# Editing a nanobody against a Burkholderiales deaminase

The starting design is a 113-residue nanobody (VHH) with no reliably predicted position on its target, a reactive intermediate/imine deaminase family protein from Burkholderiales. All structures and binding changes described here come from computation, and none has been measured.

Target sequence: MKFIQTDKAPLPGGHYSQAVVAGGFIFVAGQLPFDAARPGHLAEGVGAQAMQALENVRHVLEAAGASMQHIVNATIFVTDMAHWPEVNRVYAQALKEHRPARTVAVSSQLHYGALVEVQVTAVLAAD

Starting nanobody: QVQLVESGGGLVQPGRSLRLSCAASGYDISDYIMAWYRQAPGKQRELVASISKDGSAYYADSVKGRFTISRDNGKNTVYLQMNSLKPEDTAVYYCNVAMSNYWGQGTQVTVSS

Folding the sequences together gives this model.
Amino acid sequence: MKFIQTDKAPLPGGHYSQAVVAGGFIFVAGQLPFDAARPGHLAEGVGAQAMQALENVRHVLEAAGASMQHIVNATIFVTDMAHWPEVNRVYAQALKEHRPARTVAVSSQLHYGALVEVQVTAVLAAD
Amino acid sequence: QVQLVESGGGLVQPGRSLRLSCAASGYDISDYIMAWYRQAPGKQRELVASISKDGSAYYADSVKGRFTISRDNGKNTVYLQMNSLKPEDTAVYYCNVAMSNYWGQGTQVTVSS
């Protein structure tokens, strides 16, 4: 298996990798809305956070040799379902016509006071 | 160069209080989330508390109601007030710029009778 790290996404804050490649799949760790170019900066507002989290996902996938179009499953955590309409708009813009399997869940809180976190699984190539 | 220096640790009896300080230099913390982590012997480092630029705080469940994180941007310093200390709070406490490689060297807190 291959462990992915890129300077274009936030460095892991704990005992995990940004992504793991195994069995033809890419398992991307949950991305918080931090900007790697501004350590410690959390994007302001739920829409901006969704954009940043998805951008982090994209950077990690690119480091693994894949793109957003290779996502097969997305899990989106929000701290309040009231955030979901805006998060969904941003998500749809990021994925365009691509429609992976999706779960949306409410978490009572996310680390550092984040409002949204995005975890994805992708495939490197068609079988 | 960025430096984070923790202080205020020590040996205390259960139920007592300590106040940790994290002085930053080479980095203006005013716009960033600052965090306290701790690592007990043989355990993984864990997030204890974080504070956003506007003063909003996150706390791990194990410390809610007992610990308070605060910041003084004028002094470029973050604090952790630790009340009602328990033996389980024994650890090295680290200051960190959230989601970054900027870590302090740590300060030891030991809670024992």

Residues are numbered sequentially along each chain, without an antibody numbering scheme. Each mutant is made from the running best and compared with it.

## Mutant 1: Y58N

Is the interaction with the target likely to be reinforced by Y58N?

Prediction: Yes, likely reinforced. The nanobody now takes up a definite position, with Asn58 in CDR2 just grazing the target's Gln109, Tyr112 and Gly113. A smaller side chain may let it settle more easily, although the starting design offers no dependable contacts for comparison. Y58N is carried forward.

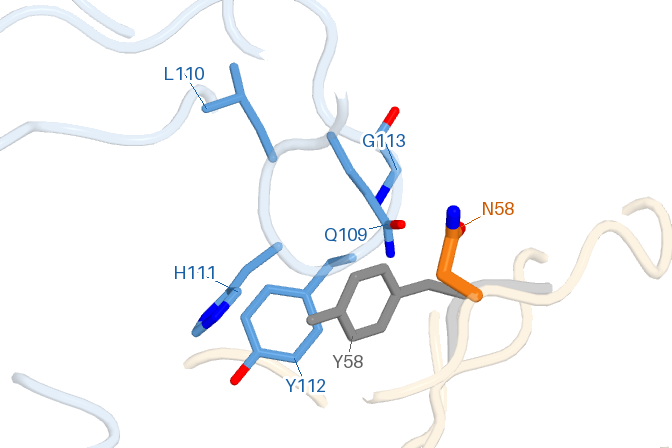
Y58N beside target Gln109, His111 and Tyr112, with the old side chain in gray, the new one in orange and target residues in blue. Throughout, dashed lines are the polar contacts of just the one model drawn; the text follows the consensus of the predictions, so the two can differ.

## Mutant 2: I33F

Which bin does I33F belong in: stronger binder, weaker binder or no change?

Prediction: A much weaker binder. Ile33 in CDR1 nestles against the target's Phe34, Leu42 and Tyr112, and its backbone hydrogen-bonds to that of target Gly40. With phenylalanine, the nanobody has no reliable placement. This hydrophobic patch probably lacks room for a rigid ring, and Ile33 stays.

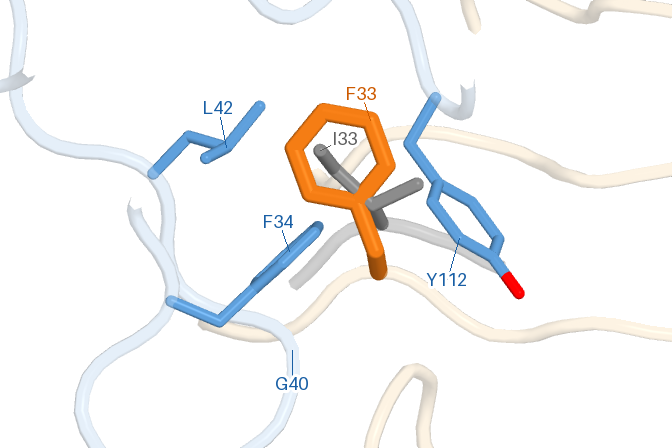
I33F with target Phe34, Gly40, Leu42 and Tyr112.

## Mutant 3: I33T

Does I33T sacrifice binding strength?

Prediction: No, strength is roughly preserved. Thr33 keeps the backbone bond to target Gly40 and the contact with Tyr112, but gives up Phe34 and Leu42. Meanwhile, binder Tyr37 gains packing against target Tyr112, and binder Val97 against target Pro39 and Gly40. These gains may offset what the smaller, more polar side chain loses. The edit is not kept.

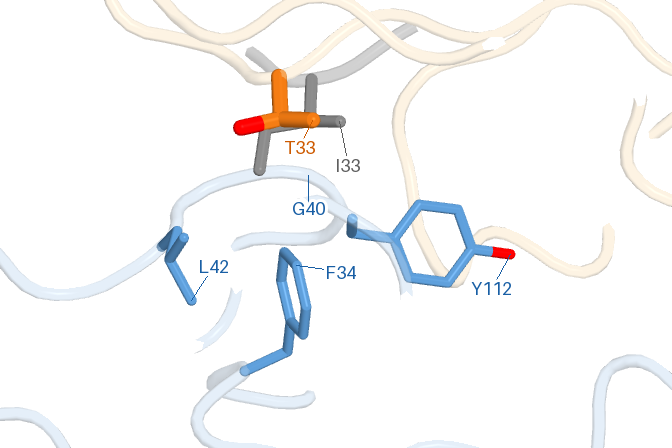
I33T with target Phe34, Gly40, Leu42 and Tyr112.

## Mutant 4: Y32G + A98S

Following Y32G + A98S, how does binding compare with the running best?

Prediction: It is comparable. Tyr32 in CDR1 lies against the target's Pro39, Gly40 and His41, whereas glycine only brushes Gly40. In CDR3, Ser98 preserves alanine's packing against target Phe34 and Tyr112 and its backbone bond to Gly40. Binder Val97 and Trp103 gain contact with target Pro39 and Gly13, respectively. The ring at position 32 seems dispensable in this combination, but neither edit is kept.

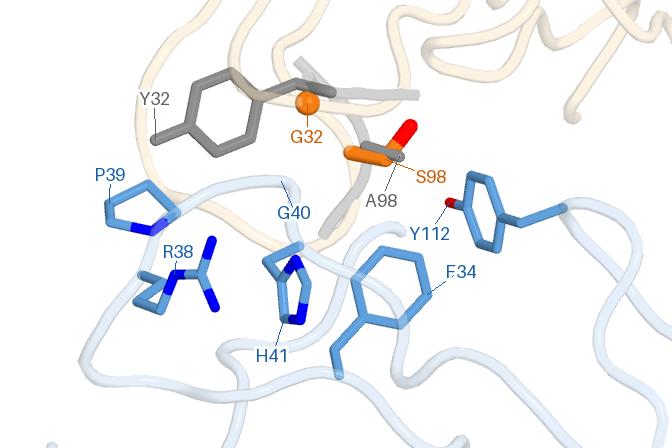
Y32G + A98S with target Phe34, Pro39, Gly40, His41 and Tyr112.

## Mutant 5: Y32W + A35I

Would Y32W + A35I be preferred over the running best for engaging the target?

Prediction: No, the running best binds better. Both CDR1 edits add bulk, one where Tyr32 meets target Pro39, Gly40 and His41, the other where Ala35 scarcely reaches target Tyr112. The mutant's position on the target becomes uncertain. Crowding is plausible, but either edit could be responsible.

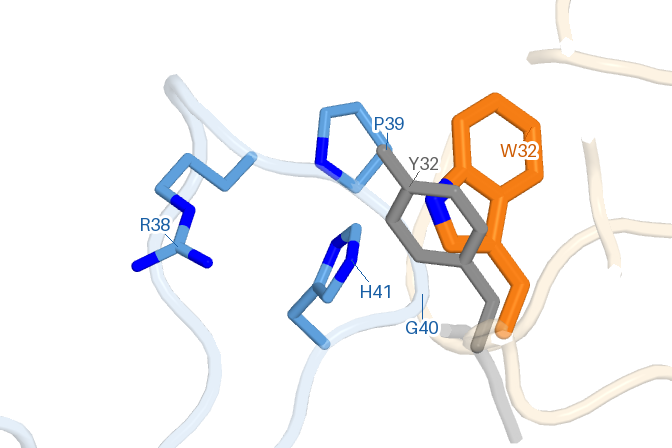
Y32W with target Arg38, Pro39, Gly40 and His41.

## Mutant 6: I33V

Would I33V disrupt binding to the target?

Prediction: No, it enhances binding. Val33 retains isoleucine's packing against target Phe34, Leu42 and Tyr112 and the backbone bond to Gly40, so the contacts alone do not explain the gain. Valine is one carbon smaller than isoleucine and, unlike threonine, wholly nonpolar, which may give an easier hydrophobic fit. I33V joins Y58N in the running best.

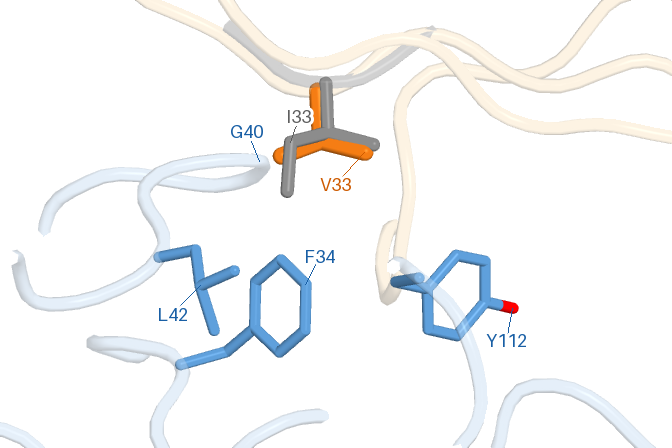
I33V with target Phe34, Gly40, Leu42 and Tyr112.

## Mutant 7: V33F + M99W

Is V33F + M99W likely to reinforce the interaction?

Prediction: No, it is likely to undermine it severely. Val33 and CDR3's Met99 share the target's Phe34 and Tyr112, with the methionine also reaching target Pro10 and Leu32. With aromatic rings at both positions, no dependable complex emerges. Phenylalanine at position 33 is already unfavorable alone, so tryptophan's share is unknown. Both edits are dropped.

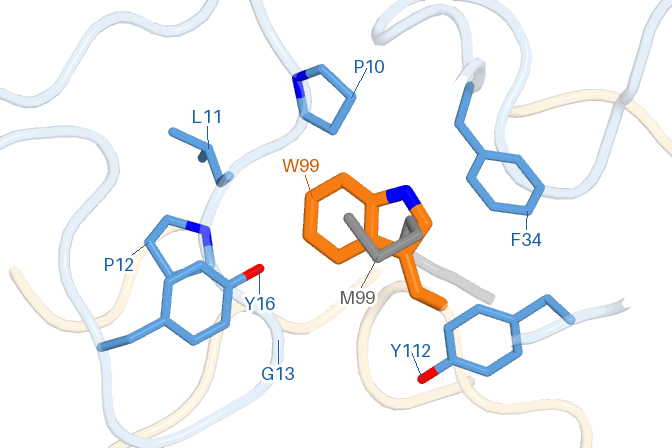
M99W with target Pro10, Tyr16, Phe34 and Tyr112.

## Mutant 8: S50T + N101I

Does S50T + N101I sort as a stronger binder, a weaker binder or no change?

Prediction: A weaker binder. Position 50 in CDR2 still rests against target Tyr112, and position 101 in CDR3 against target Leu11. However, binder Tyr27 loses its hydrogen bond to the backbone of target Pro39, and binder Met99 loses touch with target Pro10. Either new side chain, branched close to the backbone, may shift the loops. The pair is set aside.

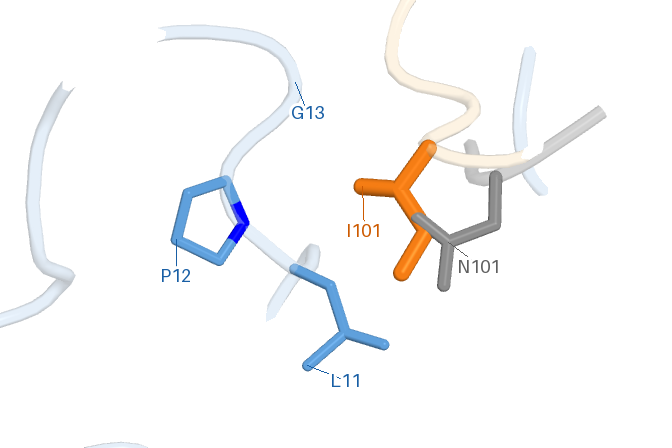
N101I with target Leu11, Pro12 and Gly13.

## Mutant 9: N58Y + S100F

Does N58Y + S100F sacrifice binding strength?

Prediction: Yes, strength is sacrificed. Asn58 only skims target Tyr112 and Gly113, while the restored tyrosine presses against Gln109, Leu110 and His111 and hydrogen-bonds to that histidine. Phe100 in CDR3 meets target Pro39, as serine does. Binder Val97 gains contact with target Gly40, but binder Tyr27 loses its bond to target Pro39. The added contacts may come at the expense of the overall fit, and neither edit is kept.

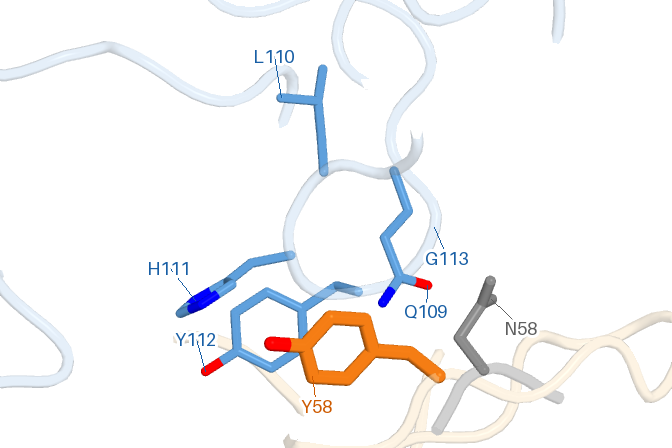
N58Y with target Gln109, Leu110, His111, Tyr112 and Gly113.

## Mutant 10: M99F

Following M99F, how does the binder compare with the running best?

Prediction: It binds far worse. Met99 fits among the target's Pro10, Leu32, Phe34 and Tyr112, and replacing it leaves the nanobody without a well-defined placement. A flexible, unbranched chain can probably follow this hydrophobic surface in a way that a flat ring cannot. Met99 stays.

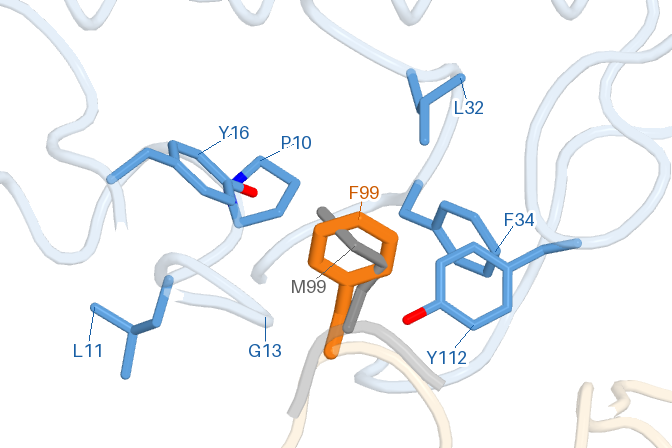
M99F with target Pro10, Leu32, Phe34 and Tyr112.

## Mutant 11: A98V

Would the A98V mutant be preferred over the running best?

Prediction: No, the running best binds far better. Val98 keeps alanine's contacts with target Phe34 and Tyr112 and the backbone bond to Gly40, but its binder neighbor Met99 comes away from target Tyr112. Since serine is tolerated here in mutant 4, valine's branched bulk is the likely problem.

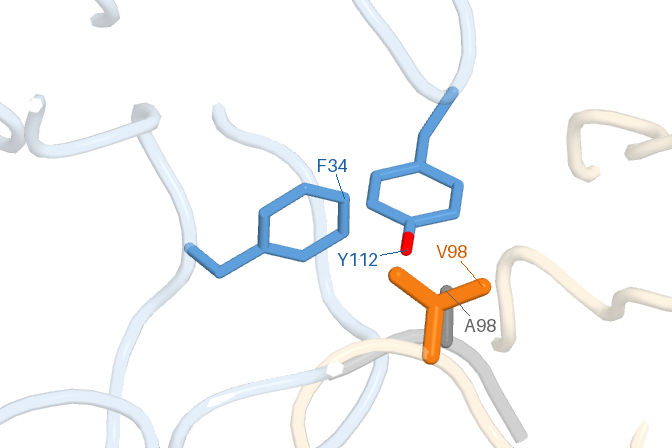
A98V with target Phe34 and Tyr112.

## Mutant 12: D31E + Y32V

Would D31E + Y32V disrupt binding?

Prediction: No, it greatly enhances binding. In CDR1, Asp31 hardly reaches target His41, while the longer Glu31 lies against it, despite approaching the like charge of target Glu44. Val32 keeps tyrosine's contacts with target Gly40 and His41 and gives up Arg38 and Pro39. Binder Ala98 also loses its backbone bond to target Gly40.

CDR1 may fit this target loop better with a longer reach at 31 and less bulk at 32, but neither edit is tested alone. Both join Y58N and I33V in the running best.

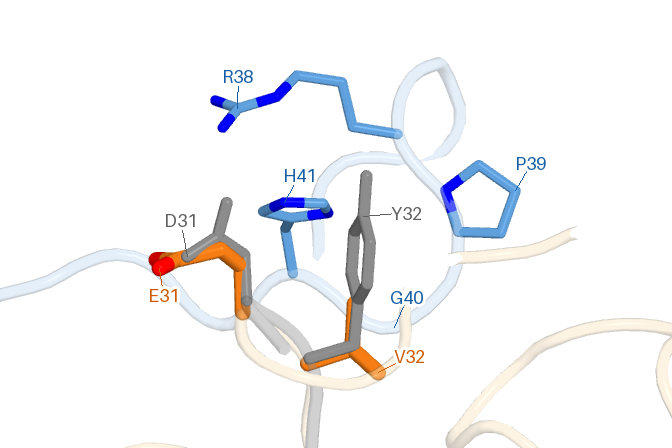
D31E + Y32V with target Arg38, Pro39, Gly40 and His41.

## Mutant 13: V32W + V33L

Is the interaction likely to be reinforced by V32W + V33L?

Prediction: No, likely badly undermined. Val32 sits against target Gly40 and His41, and binder Val33 against target Phe34, Leu42 and Tyr112. Enlarging both leaves no trustworthy arrangement of the complex. This suggests limited space, without showing which edit matters more. Both valines stay.

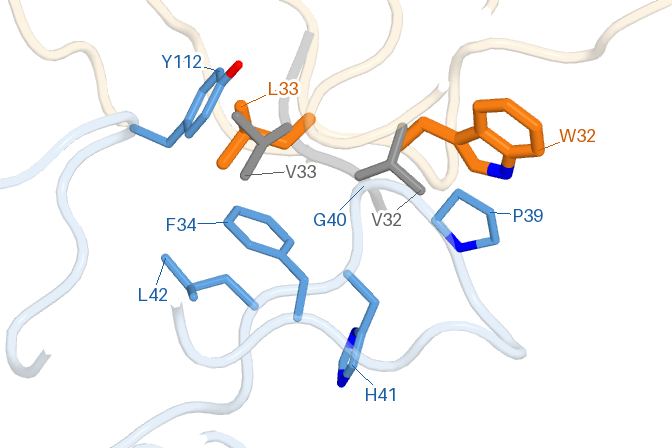
V32W + V33L with target Phe34, Gly40, His41, Leu42 and Tyr112.

## Mutant 14: N58T

Where does N58T fall: stronger binder, weaker binder or no change?

Prediction: Essentially no change. Like asparagine, Thr58 makes only glancing contact with target Gln109, Tyr112 and Gly113. Either small polar residue appears to suit this edge of the interface. The running best retains Asn58.

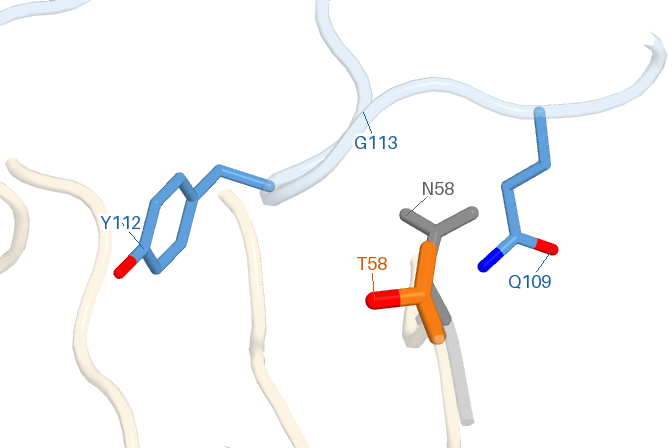
N58T with target Gln109, Tyr112 and Gly113.

## Mutant 15: E31N + V97I

Does E31N + V97I sacrifice binding strength?

Prediction: No, strength is about the same. Asn31 gives up most of glutamate's contact with target His41, but also removes the negative charge near target Glu44, and these effects may cancel. Ile97 in CDR3 touches target Pro39, as valine does. Glutamate seems not to be essential, though the running best is unchanged.

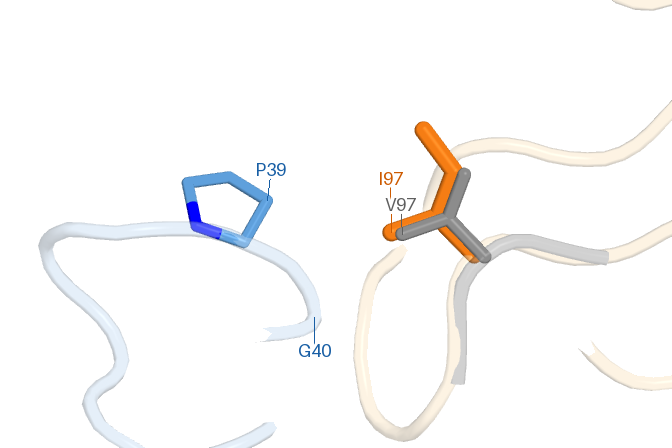
V97I with target Pro39 and Gly40.

## Mutant 16: V32Y + N58Y

Following V32Y + N58Y, how does the binder compare with the running best?

Prediction: It binds far worse. Tyr32 meets target Gly40 and His41, as valine does. Binder Tyr58 replaces a light touch with packing against target Gln109, Leu110 and His111 and a hydrogen bond to His111. Binder Ala98 regains its backbone bond to target Gly40, but binder Glu31 and Met99 lose their packing against target His41 and Leu32, respectively. One or both rings may push the nanobody out of its better fit, and both edits are dropped.

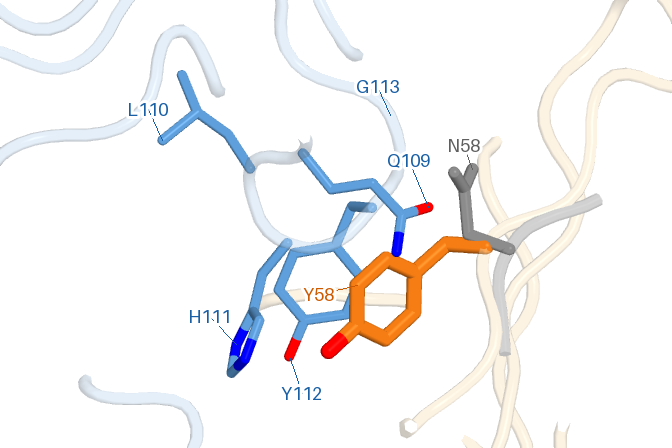
N58Y with target Gln109, Leu110, His111, Tyr112 and Gly113.

## Mutant 17: Y27F

Would Y27F be preferred over the running best for engaging the target?

Prediction: No, the running best binds better. Tyr27 in CDR1 leans on target Pro39 and hydrogen-bonds to its backbone. Phenylalanine lacks only the hydroxyl yet makes no lasting contact, suggesting that the bond holds the ring in place.

Binder Glu31 and Met99 also lose packing against target His41 and Leu32. New hydrogen bonds from binder Glu31, Ser52 and Ala98 to target His41, Tyr112 and Gly40, respectively, apparently fail to compensate.

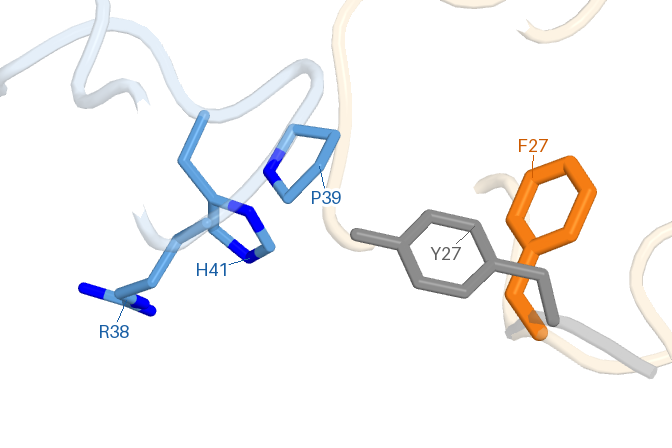
Y27F with target Arg38, Pro39 and His41.

## Mutant 18: Y27N + E31I

Would Y27N + E31I disrupt binding to the target?

Prediction: Yes, binding is severely disrupted. Asn27 loses both the packing and the hydrogen bond that tyrosine makes with target Pro39. Binder Ile31 keeps contact with target His41 without glutamate's charge, and binder Ala98 regains its backbone bond to target Gly40. Asparagine is probably too short to stand in for tyrosine, though E31I may contribute to the loss. Neither edit is kept.

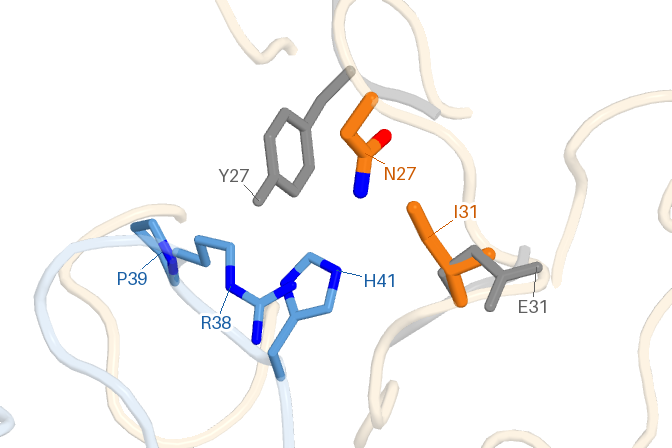
Y27N + E31I with target Arg38, Pro39 and His41.

## The overall best design

Mutant 12, carrying D31E + Y32V + I33V + Y58N, is the overall best. It has a confidently modelled interface and is predicted to bind far better than the starting design.

Final sequence: QVQLVESGGGLVQPGRSLRLSCAASGYDISEVVMAWYRQAPGKQRELVASISKDGSANYADSVKGRFTISRDNGKNTVYLQMNSLKPEDTAVYYCNVAMSNYWGQGTQVTVSS

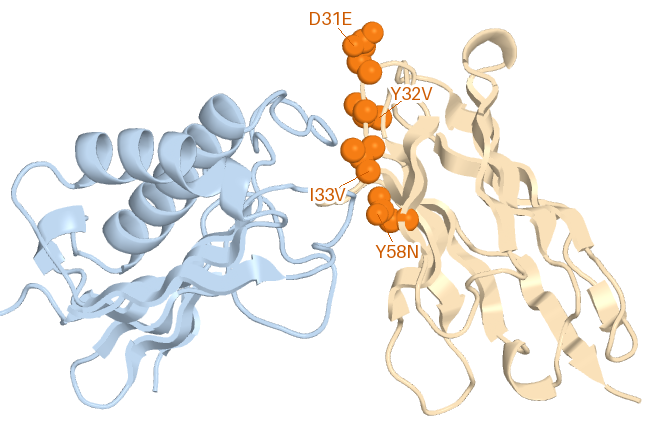
The whole final complex, with the target in pale blue, the binder in pale orange and the side chains changed by D31E + Y32V + I33V + Y58N as orange spheres.

## What this target wants from a binder

The predictions favor a close fit to the target's hydrophobic loop surface around Phe34 and Tyr112. On the binder, that means a compact nonpolar valine at 33, a small residue such as alanine at 98 and a flexible methionine at 99.

Along the target's Pro39 to His41 stretch, they favor binder Tyr27, with its ring and hydroxyl, and the pairing of Glu31 with Val32. At the edge, binder position 58 does best with a small polar residue, asparagine or threonine.

Other modelled contacts are not tested by any edit. Framework Tyr37 hydrogen-bonds to target Gly13 and Tyr112, framework Leu47 lies against target His111 and Tyr112, and CDR2's Lys53 forms a salt bridge with target Glu44.

The predictions argue against phenylalanine at binder position 33 or 99, valine at 98, tyrosine at 58 and loss of the Tyr27 hydroxyl. Tryptophan at 32 and the S50T + N101I pair are also suspect, though only on the evidence of combined edits. Above all, they discourage adding bulk to win a local contact at the cost of the fit elsewhere.